Client: The target is the penicillinase repressor from Halobacteria: MTMRDQIWNAALEQLVAKGKFKAAEVMDELDLSERQRQTVRRTLRQLEEQGWLSRESKQSGIWRLGKKGRMLLNVSEDTIDESRE

The starting nanobody, numbered sequentially along its chain, is: QVQLVESGGGLVQAGGSLRLSCTASGRTSSIKYMAWFRQAPGKERDRVSAIFLDEGVTWYHDSVKGRFTISRDNAKNTVYLQMNSLKPEDTAVYYCAADEYLLILLQGNPKYWGQGTQVTVSS

The predicted pose of the binder on its target:
């Protein structure tokens, strides 16, 4: 798997478990160093642009499922729901 | 390579319960996720549930939430699917699947599949 796929897979794990994540959690899961932070953030922005992820604003550090991500996980198409269990 | 063997399928009346098992053998250190899929006659294979083998985090398709429970016994390399409150629409061949990556598994392209076990729910 590419670095992009590894980042997306780690994000997906956090989304399944908690419904949201921060970039630091993906970096910790993948045992990535601070010098890779920009690569991680760029990848997350690409996933957002493609519809897999979303944020309340581009300044937010909290990532949630985008429309495509909700379809992948078969979650309601209403707004992203943080009360998932 | 990894081999997956399902068991526990059968015929049950609506409202009944069944427990499926899937045992992994071979190079099981290469898998981190296991899942159940099902395929009803004339339909595409669909995701049912998945489990993170190391952490025990679970995922469920909305159609089975509250009725099905996935669990694991890592000492036996086995996952279970407890199916309660069964409905005729749950009738399908149930497949065990495994992969190193959750993304690949939930996209329906896992590296390893079992042979499947039939579940038939009569009204």
């Amino acid at each position: 798997m590419t670095m992009r796929d590894q980042i997306w897979n780690a994000a997906l794990e956090q989304l399944v478990a908690k419904g949201k994540f921060k970039a630091a959690e993906v970096m910790d899961e993948l045992d990535l160093s601070e010098r890779q932070r920009q690569t991680v953030r760029r990848t997350l922005r690409q996933l957002e642009e493609q519809g897999w992820l979303s944020r309340e604003s581009k300044q937010s550090g909290i990532w949630r499922l985008g429309k495509k991500g909700r379809m992948l996980l078969n979650v309601s198409e209403d707004t992203i729901d943080e009360s998932r269990e | 390579q990894v081999q997956l063997v399902e068991s526990g399928g059968g015929l049950v009346q609506a409202g009944g319960s069944l427990r499926l098992s899937c045992t992994a053998s071979g190079r099981t250190s290469s898998i981190k996720y296991m899942a159940w899929f099902r395929q009803a006659p004339g339909k595409e294979r669909d995701r049912v549930s998945a489990i993170f083998l190391d952490e025990g985090v679970t995922w469920y398709h909305d159609s089975v939430k509250g009725r099905f429970t996935i669990s694991r016994d890592n000492a036996k390399n086995t996952v279970y699917l407890q199916m309660n409150s069964l409905k005729p629409e749950d009738t399908a061949v149930y497949y065990c699947a495994a992969d190193e990556y959750l993304l690949i598994l939930l996209q329906g392209n896992p590296k390893y599949w079992g042979q499947g076990t039939q579940v038939t729910v009569s009204s």

Consultant: Every structure and binding outcome here is predicted from a modelled interface, not measured.

Client: The first round is Y101F, in the binder's CDR3, where the tyrosine rests against the target's M1 and N9. What happens?

Consultant: It scores about level with the starting design, which stays. Phenylalanine keeps the same contacts, so the hydroxyl probably adds little.

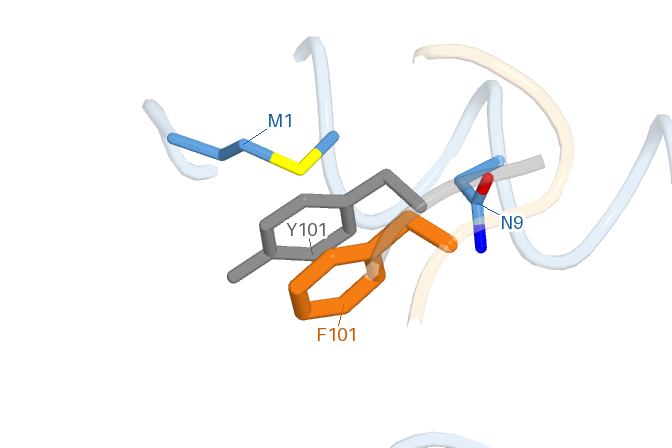
Y101F beside target M1 and N9, with the old side chain gray, the new one orange and target residues blue. Here and below, any dashes link polar atoms that lie close in one sampled model; the discussion ignores those that don't recur across predictions.

Client: L103 in CDR3 lies against target W8, N9 and L12, and its backbone hydrogen-bonds to N9. What about L103K?

Consultant: It is predicted to diminish binding. The binder has no reliable placement, perhaps because a charge suits the nonpolar W8 and L12 poorly.

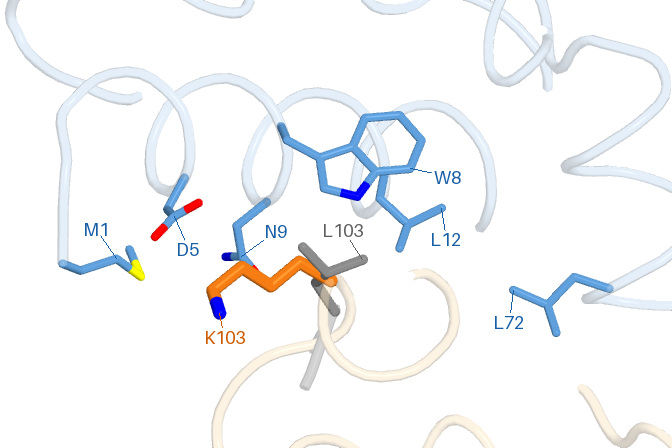
L103K near target W8, N9 and L12.

Client: And L103T, replacing that same leucine?

Consultant: It also comes out behind the start in the prediction. The pose is uncertain, and threonine may be too short and polar to cover that patch.

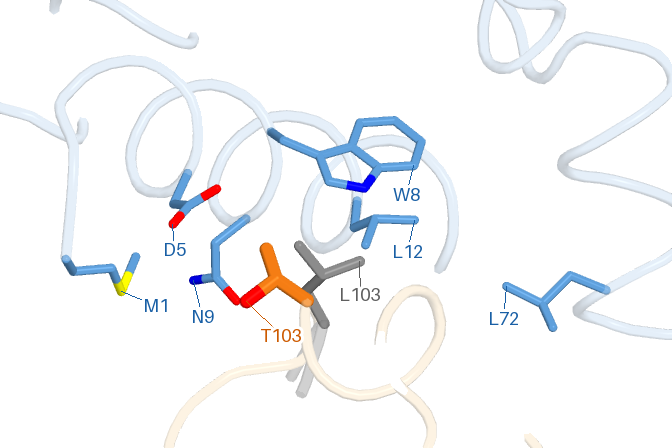
L103T near target W8, N9 and L12.

Client: Neighbouring L102 touches target L12 and E13, with a backbone hydrogen bond to N9. How does L102Y fare?

Consultant: It scores far below the start. No dependable complex emerges, and a large ring may not fit where leucine meets the target helix.

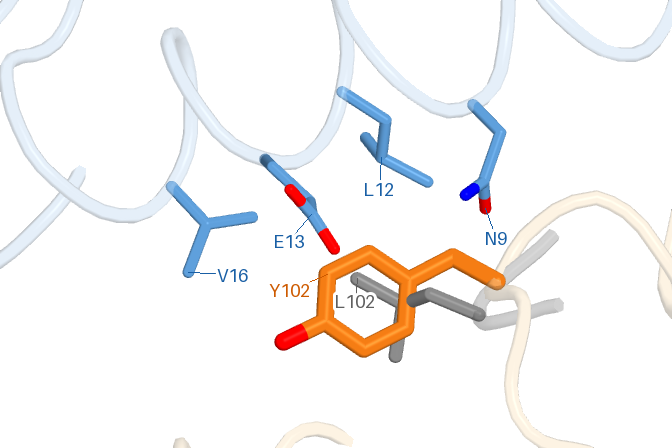
L102Y with target N9, L12, E13 and V16.

Client: In CDR1, Y33 leans on target E13 and hydrogen-bonds to it. What does Y33E do?

Consultant: The prediction is about unchanged, so tyrosine stays. The binder sits differently, however, and E33 has no stable target contact. The tie therefore doesn't show that an acid is tolerated beside E13.

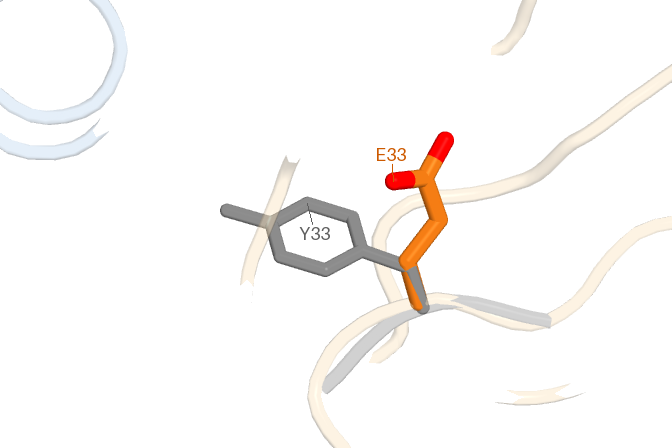
Y33E, with the old binder laid onto the new pose and no target residue close enough to draw.

Client: What about L102H, at the leucine against target L12 and E13?

Consultant: That design is far less likely to bind than the start, by the model. Its placement is unresolved, and a rigid, polar ring is plausibly a poor substitute for an aliphatic chain here.

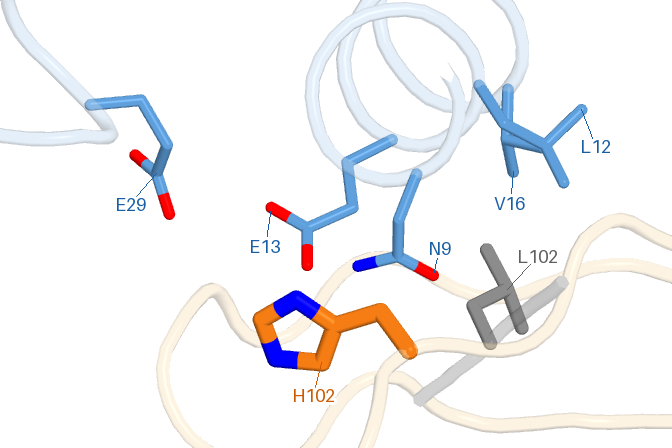
L102H laid onto the earlier pose, near target N9, L12, E13 and V16.

Client: Next is F52A/L103S/N109A. F52 in CDR2 contacts target E13 and V16, L103 covers target W8, N9 and L12, and N109 in CDR3 has no lasting partner.

Consultant: Together they come out far behind in the prediction. There is no trustworthy pose. Losing hydrophobic side chains is a likely cause, but no single mutation can be blamed.

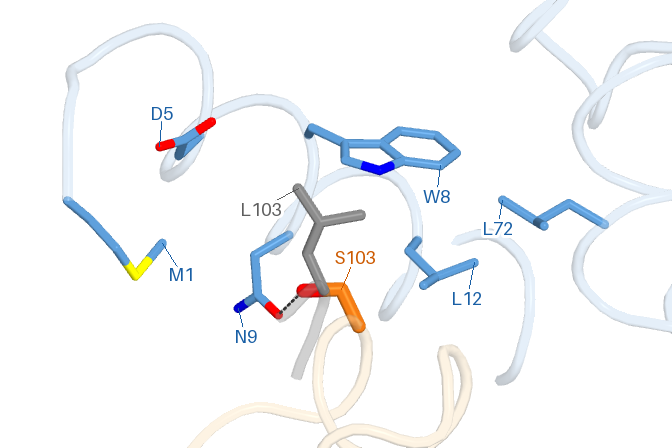
L103S, from the combined variant, near target W8, N9 and L12.

Client: L106 in CDR3 only grazes target L12, L72 and L73. What comes of L106V?

Consultant: It is predicted to boost binding, and this becomes the best design so far. Valine settles against target L72 and L73. Binder L102 gains contact with target V16, and binder L103 with target D5, while CDR2's F52 leaves target E13 and V16 and its V57 leaves target A17. The shorter side chain may let CDR3 sit closer.

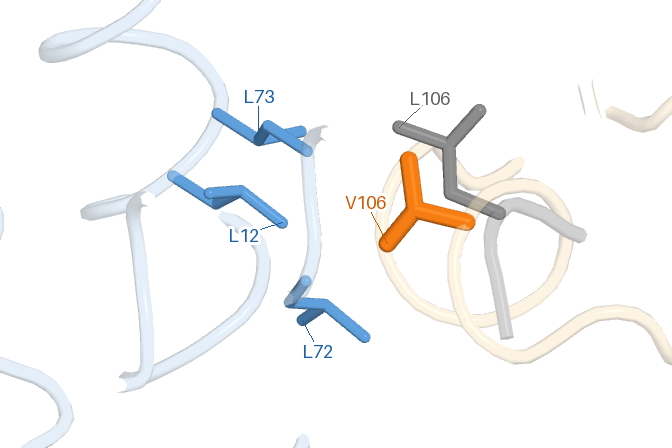
L106V with target L12, L72 and L73.

Client: With V106 carried forward, what about Q107L? This CDR3 glutamine just brushes target L72.

Consultant: It scores far below the best design so far. Leucine still only brushes L72. Binder W59 loses target V16 but gains a hydrogen bond to the target's L73 backbone, and binder H61 gains one to target N74. These contacts don't explain so large a drop.

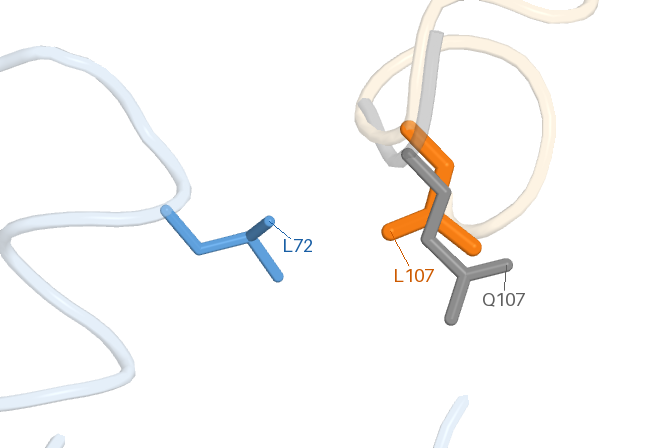
Q107L beside target L72.

Client: E55 in CDR2 hardly reaches target A17. How does E55S compare?

Consultant: It is less likely to bind, by the model, and isn't kept. Serine finds no steady partner, and the pose shifts: binder F52 regains target V16, while binder L103 loses target D5. That shift may be the cost.

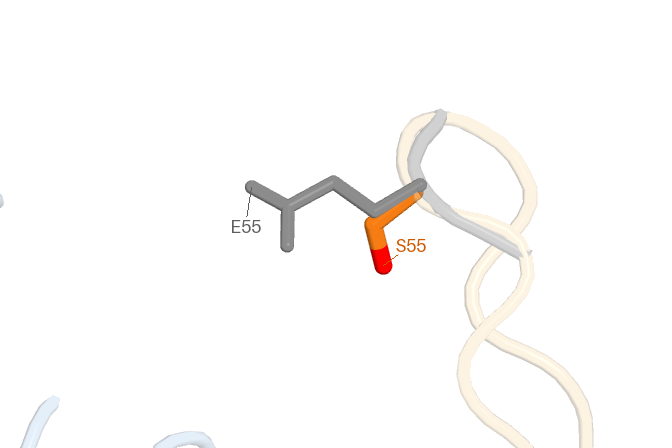
E55S, with the old binder laid onto the new pose and no target residue within drawing range.

Client: In the best design so far, L103 touches target D5, W8, N9 and L12. What happens with L103D?

Consultant: It is predicted to diminish binding sharply. The model cannot place the binder with confidence. Aspartate would remove hydrophobic cover and could repel D5.

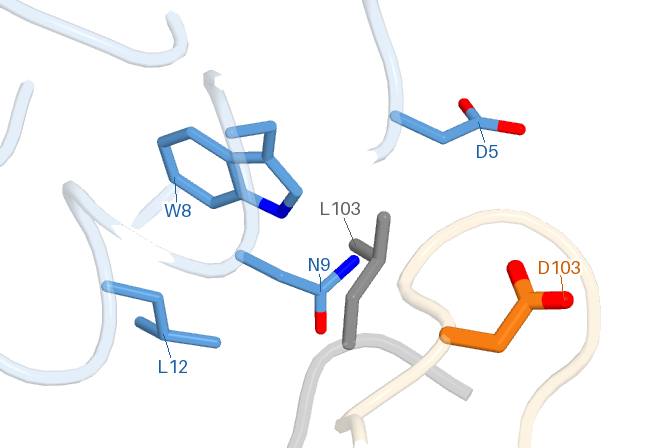
L103D with target D5, W8, N9 and L12.

Client: And L103R, facing those same target residues?

Consultant: It too scores far below the best design so far. No convincing pose supports pairing with D5, which suggests that nonpolar contact matters more here than either charge.

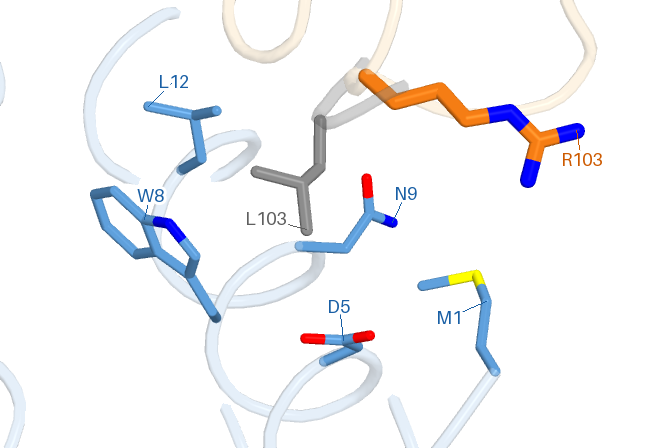
L103R laid onto the earlier pose, near target D5, W8, N9 and L12.

Client: What about Y101E, where the ring lies on target M1 and N9?

Consultant: In the prediction it falls far behind. Its binding mode is unclear, but since phenylalanine is tolerated, the lost ring or the added charge is probably responsible.

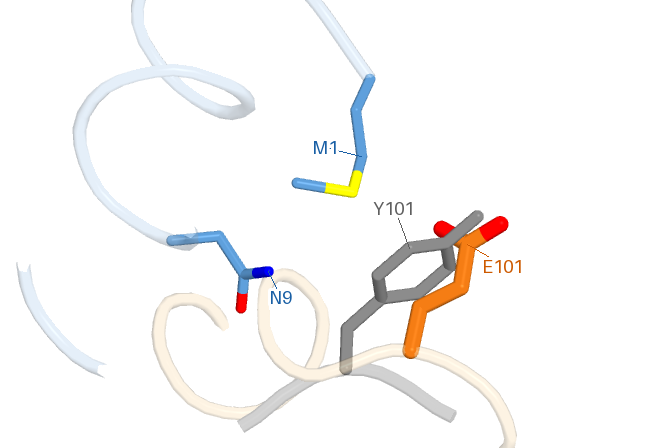
Y101E laid onto the earlier pose, beside target M1 and N9.

Client: Y33H changes the tyrosine that hydrogen-bonds to target E13. How does it do?

Consultant: By the model, it is much less likely to bind. The pose is unsettled. Histidine is shorter and mostly uncharged, so it may not engage E13 well.

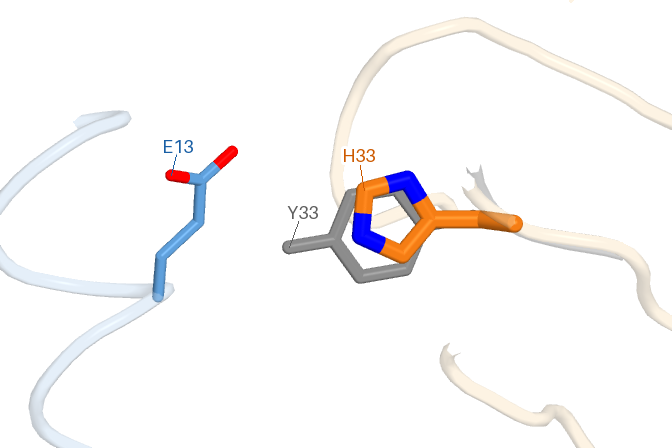
Y33H laid onto the earlier pose, beside target E13.

Client: Now Y33F/V57I/K111D. Y33 bonds to target E13, V57 touches target V16 and R84, and K111 in CDR3 has no consistent contact.

Consultant: The combination scores far below the best design so far. It yields no reliable complex. Phenylalanine lacks the hydroxyl for bonding to E13, but the bulkier isoleucine or the charge reversal could also matter.

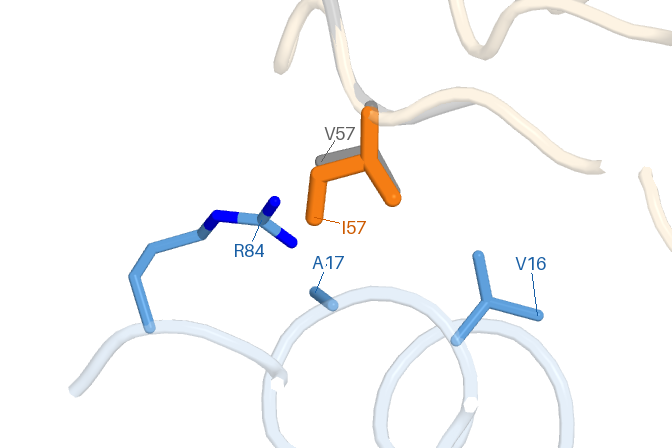
V57I, from the combined variant laid onto the earlier pose, near target V16, A17 and R84.

Client: What does L103Y do, where leucine covers target D5, W8, N9 and L12?

Consultant: It comes out behind in the prediction. Tyrosine keeps D5, W8, N9 and the backbone hydrogen bond, and reaches target M1, but loses L12. Binder F52 regains target E13 and V16, binder V57 regains target A17, and binder W59 loses V16. Leucine's shape probably suits the space beside L12 better.

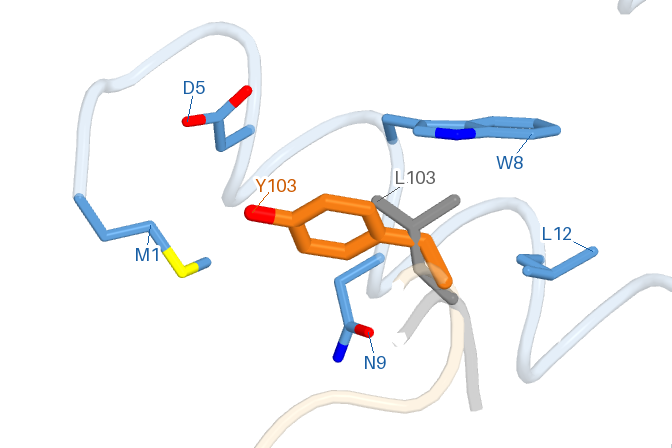
L103Y with target M1, D5, W8, N9 and L12.

Client: And L102Y with V106 present? The leucine now touches target V16 as well as L12 and E13.

Consultant: Again it is predicted to diminish binding greatly. The placement remains doubtful, consistent with a site too tight for a ring in either background.

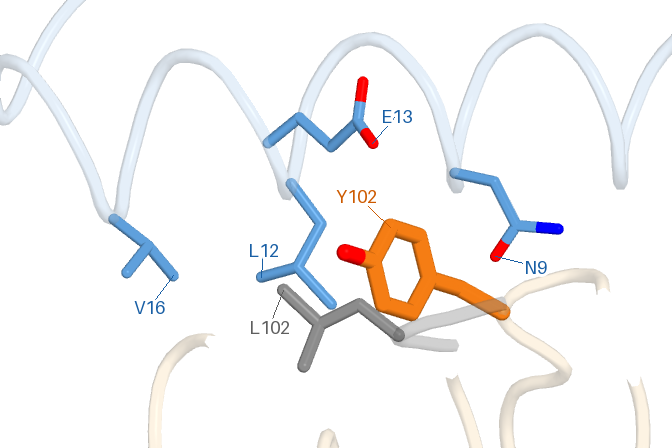
L102Y in the V106 background, with target N9, L12, E13 and V16.

Client: Next is Y33K/E55S/I104R. Y33 bonds to target E13, E55 skims target A17, and I104 in CDR3 has no stable contact. What is the outcome?

Consultant: It scores far above the best design so far and takes its place. K33 lies against target E13 and forms a salt bridge with it. S55 has no steady partner, and R104 only grazes target M1. Binder F52 regains target E13 and V16, and binder V57 regains target A17.

The salt bridge is a plausible contributor, as is a more positive binder facing an acidic helix. But neither Y33K nor I104R appears alone, and E55S alone scores below its parent, so the credit belongs to the combination.

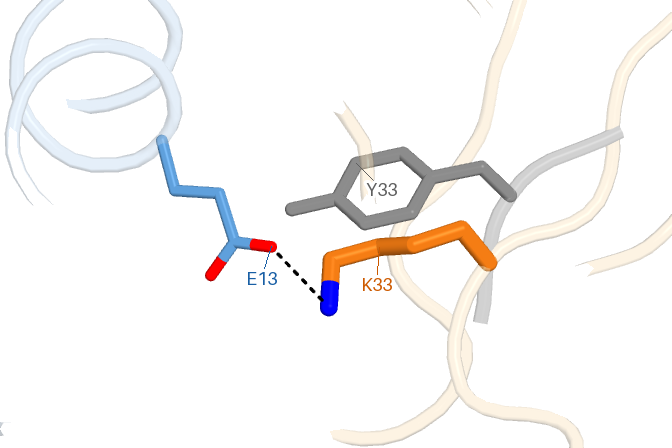
Y33K, from the combined variant, beside target E13.

Client: Which design is best overall?

Consultant: Y33K/E55S/I104R/L106V, which comes out far ahead of the start in the prediction and has a confidently modelled interface: QVQLVESGGGLVQAGGSLRLSCTASGRTSSIKKMAWFRQAPGKERDRVSAIFLDSGVTWYHDSVKGRFTISRDNAKNTVYLQMNSLKPEDTAVYYCAADEYLLRLVQGNPKYWGQGTQVTVSS

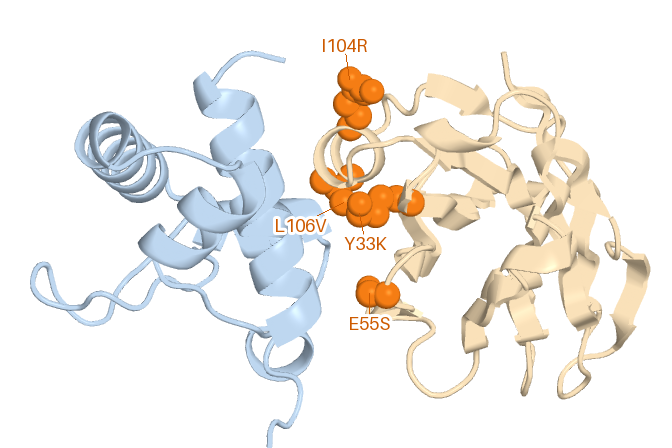
The final complex, with the target pale blue, the binder pale orange and the Y33K/E55S/I104R/L106V side chains as orange spheres.

Client: What does this target want from a binder?

Consultant: The predictions favor a hydrophobic CDR3 against the target helix spanning D5 to V16. That means leucines at binder positions 102 and 103, with their backbones hydrogen-bonded to target N9, and an aromatic ring at 101 over target M1 and N9. Valine is preferred to leucine at 106, against target L72 and L73. Lysine at 33 is favored opposite target E13, at least alongside binder S55 and R104.

Around that core, the binder's nonpolar F52, V57 and W59 cover target E13, V16, A17 and L73, while framework R47, H61 and D62 meet the target stretch from L72 to S76. None of these binder residues is varied alone, so their preferences are less certain.

The predictions argue against tyrosine or histidine at 102, against charged, small polar or tyrosine side chains at 103, and against glutamate at 101, histidine at 33 and leucine at 107.